Reshaping a nanobody against a Lentisphaera protein

A lysine on a loop of the target sits ringed by side chains from a nanobody's CDR1, CDR3 and framework. The target is a copper amine oxidase-like N-terminal domain-containing protein from Lentisphaera, possibly just one domain of it. All structures here are computed, and the effect of each replacement is inferred from those models rather than measured.

Target sequence: MRKNILIFALLSALSFSCINTPANLKNEEGQYVARNGKVIVHLDKQATDLFYPSLKYLADDLGAQITYSSKTKLAMQGKLDKGYEVSIELEQKLKSVCEVRVYSSRHKKPNDILSNQVISELLPLLQ

Starting nanobody: QVQLVESGGGLVQAGGSLRLSCAASRSTFIVLTMGWYRQAPGKQRELVADIDIGGDTNYADSVKGRFTIARDNAKNTAYLQMNSLKPEDTAVYYCNALILSGSLQNLWGQGTQVTVSS

Backbone model:
């Protein structure tokens, strides 16, 4: 039915607008920017589908030693050389919206640079 | 592909000072941590000091208050100022860089001899 095409286009536009969260801002190059070691991104995905790809990235690509992972809590943490740590959390906010949270630290202090790099490498793998 | 260019070192009397430099070649990789390790004959290699890209420093207890590490991110260059040198500081000093290019990789310099005579 032709009416459903217009409704679908409006819903797509509304979905795009509803994804606009103030959690993190992009810089002038369109990249997410961490604050206090944390980057928060919203994806039109199911959080449960993103768990193992995120864990694989953390363990295999980044090379972290996994110190915590829980498919029930949709969370993982790994340790890296020189006192770095990375945490990734996934949360289903809406039926179609997964929140991805990356936090990085060095010696327990927030690290924006590592979180920015992690999210830039992780997001392409999740889409 | 990333290379470390080391400079500084040499022979100095106890109480003297030296400054080491280590530059990472330009690359698309992020140089996350830069620093020095040292190894004296018959001993294990030990951390001297490092500094991450955000300025967070870490020092071995044996050098705290005498050595200062600093970094110029625009040049991907680290500097180790070594003051109040002791004969026990005699070692080969190796620049180390931790780079991030999808994975973390350690790069090592060729080493620079520092000799402190009494």
């Amino acid at each position: 039915m032709r009416k459903n095409i217009l409704i679908f286009a409006l819903l797509s536009a509304l979905s795009f607008s509803c994804i606009n969260t103030p959690a993190n801002l992009k810089n002038e190059e369109g990249q997410y920017v961490a604050r206090n070691g944390k980057v928060i991104v919203h994806l039109d995905k199911q959080a449960t589908d993103l768990f193992y790809p995120s864990l694989k990235y953390l363990a295999d690509d980044l090379g972290a030693q996994i110190t915590y992972s829980s498919k029930t809590k949709l969370a993982m943490q790994g340790k890296l050389d020189k006192g770095y740590e990375v945490s990734i959390e996934l949360e289903q906010k809406l039926k179609s919206v997964c929140e991805v949270r990356v936090y990085s630290s060095r010696h327990k202090k927030p690290n924006d640079i590592l979180s920015n790099q992690v999210i830039s490498e992780l997001l392409p793998l999740l889409q | 592909q990333v290379q470390l260019v080391e400079s500084g070192g040499g022979l100095v009397q106890a109480g003297g000072s030296l400054r080491l430099s280590c530059a990472a070649s330009r690359s698309t990789f992020i140089v996350l941590t830069m620093g020095w390790y040292r190894q004296a004959p018959g001993k294990q290699r030990e951390l001297v000091a490092d500094i991450d890209i955000g300025g967070d420093t870490n020092y071995a207890d044996s050098v705290k208050g005498r050595f200062t590490i600093a970094r110029d991110n625009a040049k991907n260059t680290a500097y180790l100022q070594m003051n109040s040198l002791k004969p026990e500081d005699t070692a080969v000093y190796y620049c180390n860089a931790l780079i991030l290019s999808g994975s973390l990789q350690n790069l090592w310099g060729q080493g620079t001899q520092v000799t402190v005579s009494s």

Numbering runs sequentially along each chain and follows no antibody scheme. The lysine is the target's K82, which hydrogen-bonds to the binder's Y37 and N96 and rests against its T33 and L98. CDR2 faces the target's R106, H107 and K109, while parts of CDR1 and CDR3 lie along the target helix bearing I113, L114, Q117 and E121. Each step alters the current lead, the best design so far, which at first is the starting nanobody.

With T33A and N96K, affinity for the target will probably decrease sharply. In the lead, T33 in CDR1 hydrogen-bonds to the target's Y84, and N96 in CDR3 to K82. Alanine has no hydroxyl, and a new lysine would put like charges together. Either could be harmful, but the variant has no reliable pose to check. The lead stands.

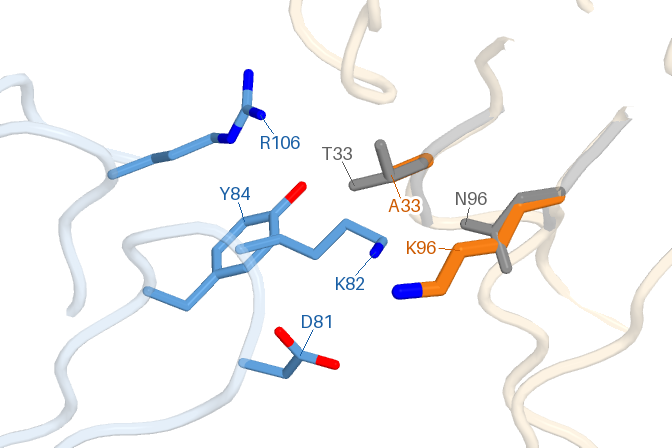
T33A and N96K overlaid on the lead's pose, with old side chains in gray, new ones in orange and the target's D81, K82, Y84 and R106 in blue. In every panel, a dashed line is a polar contact in that particular model; the description keeps to bonds found in a majority of the models.

If T33V and D56Y are made, the binder is predicted to bind worse. Valine keeps threonine's shape without its hydroxyl, while tyrosine removes the CDR2 salt bridges from D56 to the target's R106 and K109. The variant's placement is uncertain, so the cause stays open and neither replacement is kept.

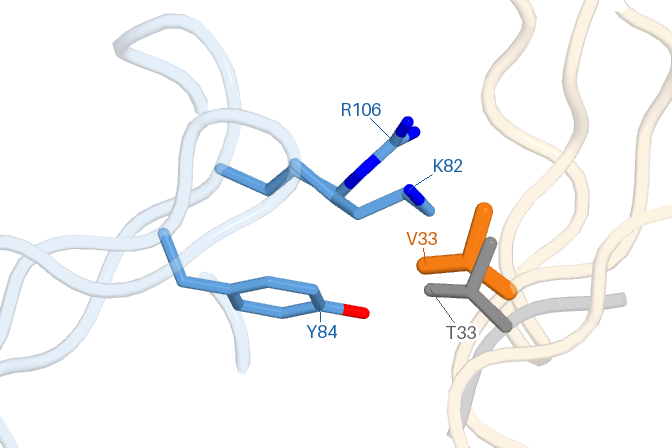
T33V beside the target's K82, Y84 and R106.

Here is the call for G54T: predicted binding is up. The CDR2 glycine has no consistent contact, and threonine only grazes the target's N111 and I113. That hardly explains the gain, though a residue less flexible than glycine may steady the loop. This variant becomes the current lead.

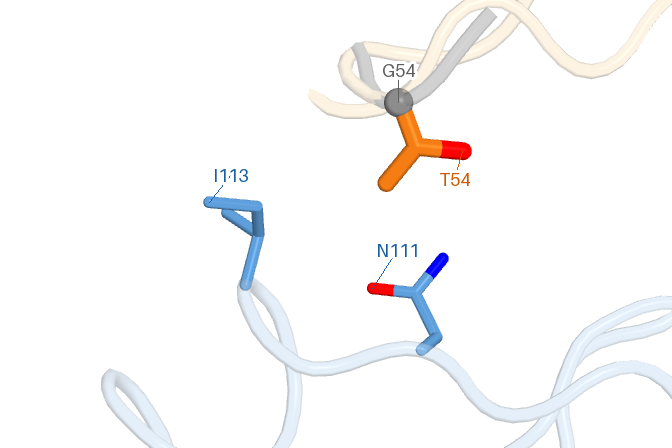
G54T near the target's N111 and I113.

Relative to the current lead, D50N with I53F is expected to make a far poorer binder. Both sit in CDR2, where D50 forms a salt bridge with the target's R106 and I53 leans on I113. Asparagine gives up the charge, and phenylalanine may crowd its neighbour. No dependable pose emerges, and the pair is dropped.

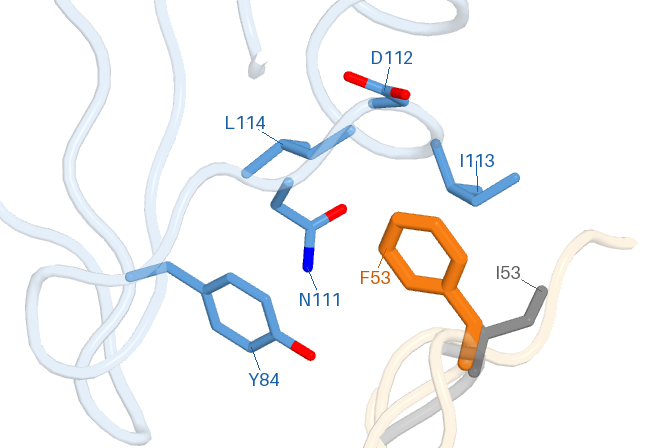
I53F overlaid on the lead's pose, near the target's Y84 and N111 through L114.

For the variant with L100F and S103K, the modelled interface binds better. In CDR3, L100 touches the target's L62 and Q117, and the broader phenylalanine also reaches L114 and E121. Position 103 skims the target's D61 as serine, and D61 and L62 as lysine. The ring's wider coverage is a plausible cause, although lysine near an aspartate could help too. Both replacements carry forward.

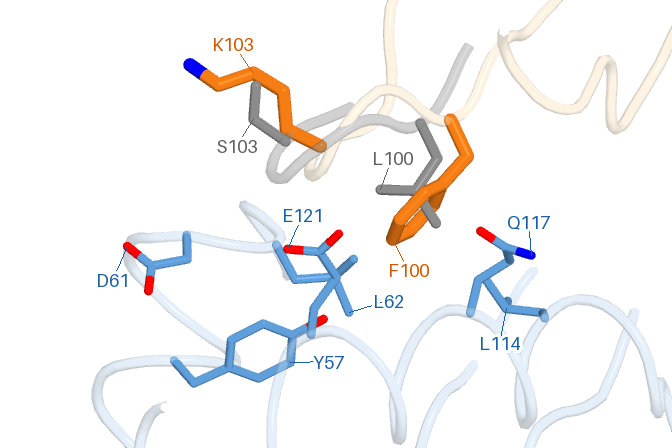
L100F and S103K among the target's Y57, D61, L62, L114, Q117 and E121.

On this prediction, F100I would make binding weaker. Isoleucine stays against the target's Q117 but loses L62, L114 and E121, and a new backbone hydrogen bond from the binder's G102 to E121 does not make up for it. Being hydrophobic is apparently not enough here without the ring's reach. F100 stays.

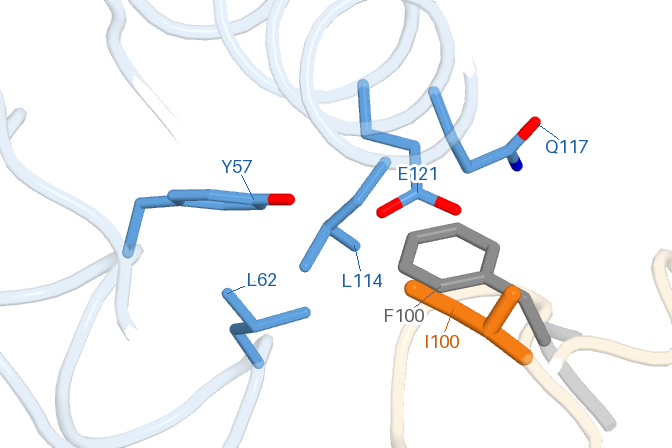
F100I with the target's Y57, L62, L114, Q117 and E121.

In the event of F100S, affinity will probably fall steeply. Serine touches and hydrogen-bonds to the target's Q117, and the G102 bond to E121 appears again. However, the ring's other contacts vanish, and the binder's I30 comes away from Q117. Polar bonds seem a poor trade for covering the target's leucines, and the lead is unchanged.

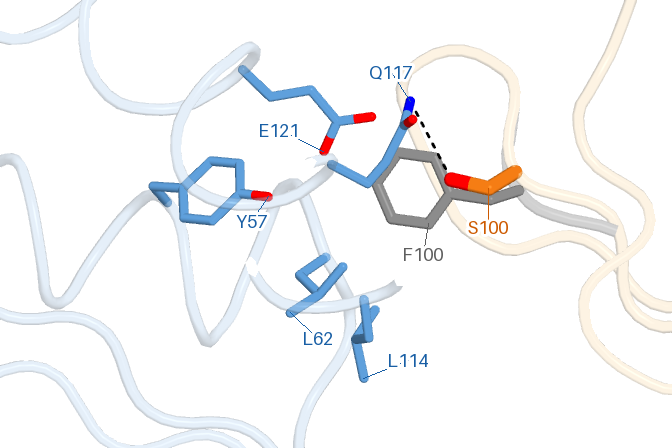
F100S with the target's Y57, L62, L114, Q117 and E121.

If D50G and L104R are made, the binder is expected to bind much worse. Glycine cannot form the salt bridge to the target's R106, and arginine brings a charge to the spot where CDR3's L104 meets the target's nonpolar L80. The model cannot place this variant with confidence, so both explanations are tentative. Neither replacement is adopted.

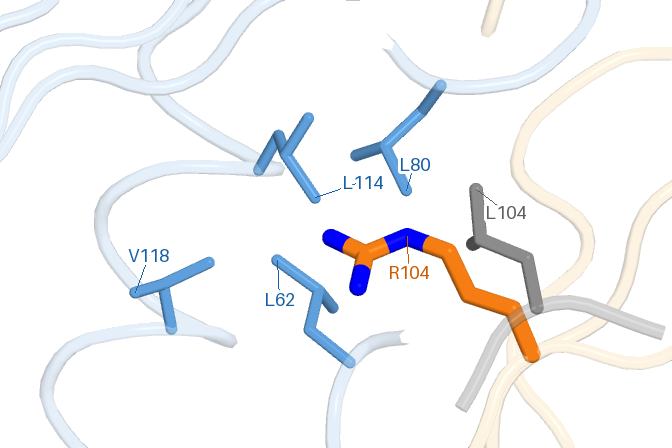
L104R overlaid on the lead's pose, near the target's L62, L80, L114 and V118.

The call for I30N with D50R is that predicted binding is far down. I30 in CDR1 lies against the target's Q117, and asparagine is a more polar substitute. Arginine at position 50 would face the target's R106, presumably turning attraction into repulsion. The pose is again unresolved, and the lead stands.

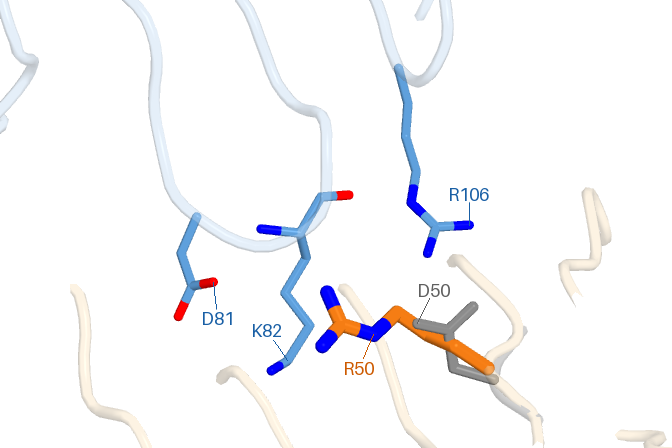
D50R overlaid on the lead's pose, near the target's D81, K82 and R106.

Relative to the current lead, F100Y makes a much poorer binder in the prediction. The added hydroxyl brings hydrogen bonds to the target's Y57 and E121, and the ring still meets L62, Q117 and E121. Yet it leaves L114, and the binder's T33 no longer rests on K82. Accommodating the hydroxyl may shift both the ring and the nanobody, a reminder that extra hydrogen bonds need not help. Phenylalanine is retained.

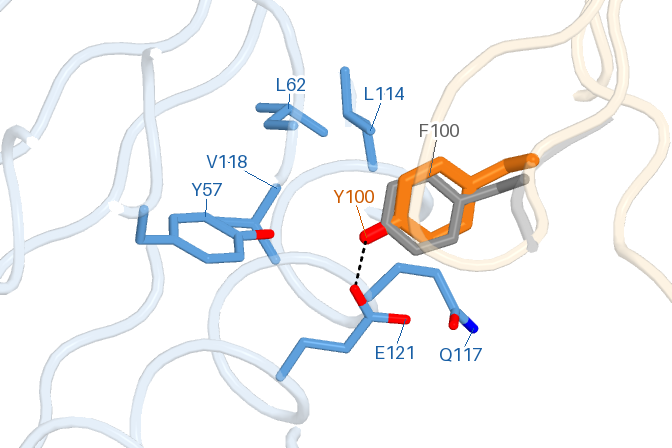
F100Y among the target's Y57, L62, L114, Q117, V118 and E121.

For the variant with L32M and D56V, the interface is computed to bind better. L32 in CDR1 only brushes the target's Y84, I113 and L114, whereas flexible methionine settles against them and makes a backbone hydrogen bond to Y84. V56 gives up the aspartate's salt bridges but keeps the backbone bond to R106 and lies along K109.

Elsewhere in the binder, I30 gains contact with I113, and D52 exchanges its hydrogen bonds to Y84 and N111 for a salt bridge with R106. Closer packing and this substitute charge pair may together account for the gain, but the two replacements cannot be judged separately. Both enter the current lead.

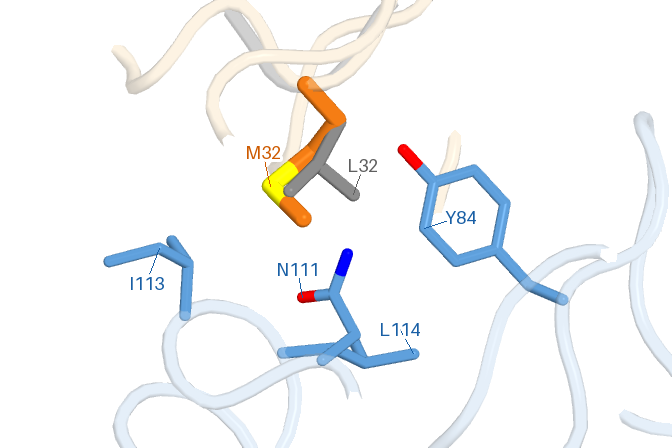
L32M beside the target's Y84, N111, I113 and L114.

On this prediction, T33I with D50L would make binding much weaker. These nonpolar side chains can supply neither T33's hydrogen bond to the target's Y84 nor D50's salt bridge to R106. That is a likely cost, though no trustworthy pose confirms it. The pair is set aside.

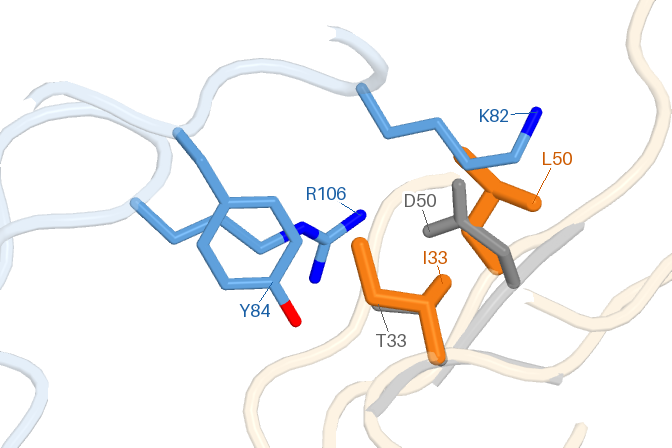
T33I and D50L overlaid on the lead's pose, near the target's K82, Y84 and R106.

With T33Y and D50W, affinity will probably decrease greatly. Large rings take the place of small polar groups beside the target's K82 and R106, so crowding may add to the loss of charge. The binding geometry remains uncertain, and the lead holds.

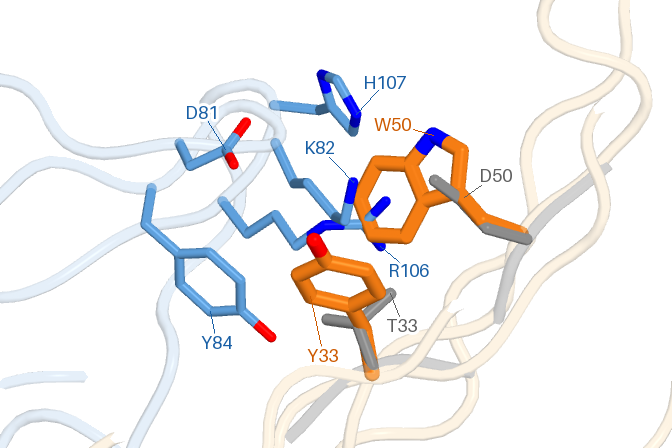
T33Y and D50W overlaid on the lead's pose, near the target's D81, K82, Y84, R106 and H107.

If F100S and L104M are made, the binder is predicted to bind far worse. S100 offers only a hydrogen bond to the target's Q117. M104 abandons leucine's contacts with L80 and Y84 and just grazes Q117, while the binder's I30 and K103 lose their hold on Q117 and L62, respectively. F100S already fares badly alone, so methionine's own effect is unclear. Neither is kept.

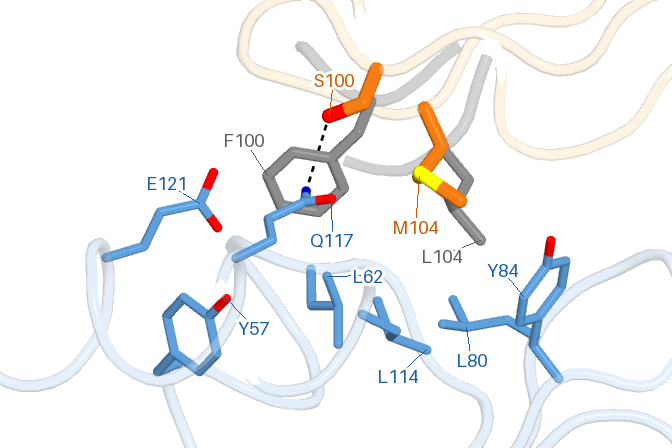
F100S and L104M with the target's Y57, L62, L80, Y84, L114, Q117 and E121.

Here is the call for T33L with D50N: expected binding is sharply down. Leucine lacks the hydroxyl that bonds to the target's Y84, and asparagine mimics aspartate's shape without a charge to offer R106. With no settled pose, the loss cannot be assigned to either. The current lead stays.

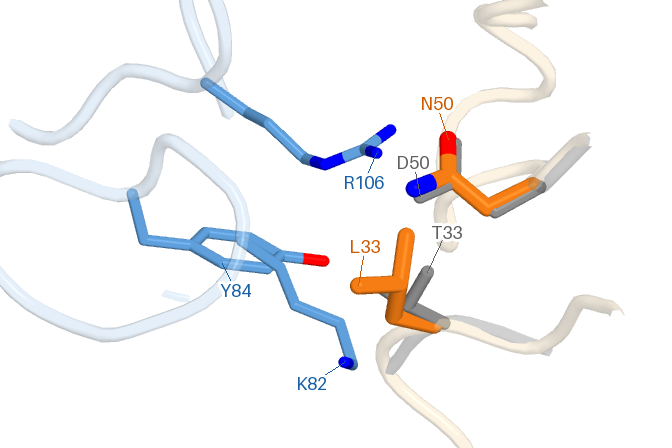
T33L and D50N overlaid on the lead's pose, near the target's K82, Y84 and R106.

The best design overall carries L32M, G54T, D56V, L100F and S103K. Its interface is modelled with confidence, and it is predicted to bind far better than the starting nanobody.

Final nanobody: QVQLVESGGGLVQAGGSLRLSCAASRSTFIVMTMGWYRQAPGKQRELVADIDITGVTNYADSVKGRFTIARDNAKNTAYLQMNSLKPEDTAVYYCNALIFSGKLQNLWGQGTQVTVSS

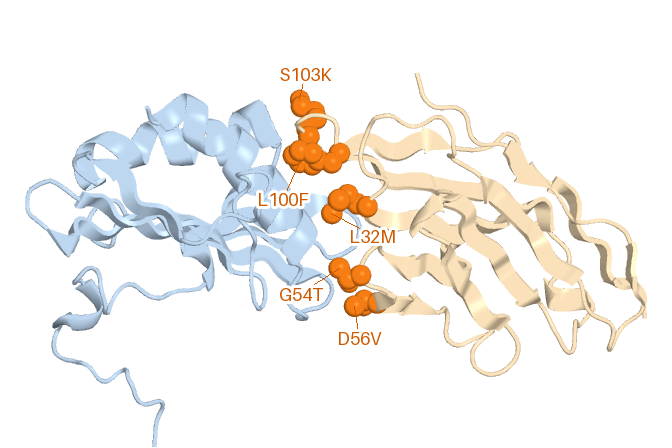
The final complex, with the target in pale blue, the binder in pale orange and the side chains that differ from the start as orange spheres.

Against this target, the predictions favor nonpolar cover for the helical surface and polar partners for K82 and R106. The clearest preference is phenylalanine at binder position 100, spanning the target's L62, L114, Q117 and E121. Isoleucine, serine and tyrosine all do worse there. The favored design also sets M32 against Y84, I113 and L114, with I30, I53, L98 and L104 extending the nonpolar contact. Threonine is preferred to glycine at position 54, and position 56 can do without its charge, at least alongside M32.

On the polar side, the predictions favor keeping the binder's small, hydroxyl-bearing T33 by Y84, its Y37, N96 and N106 around K82, and its acidic D50 and D52 by R106. Every variant that alters T33 or D50 fares worse, though always with a second replacement present. The modelled results argue against removing those polar groups, adding bulk or positive charge beside K82 and R106, or trading the fit of the F100 ring for hydrogen bonds.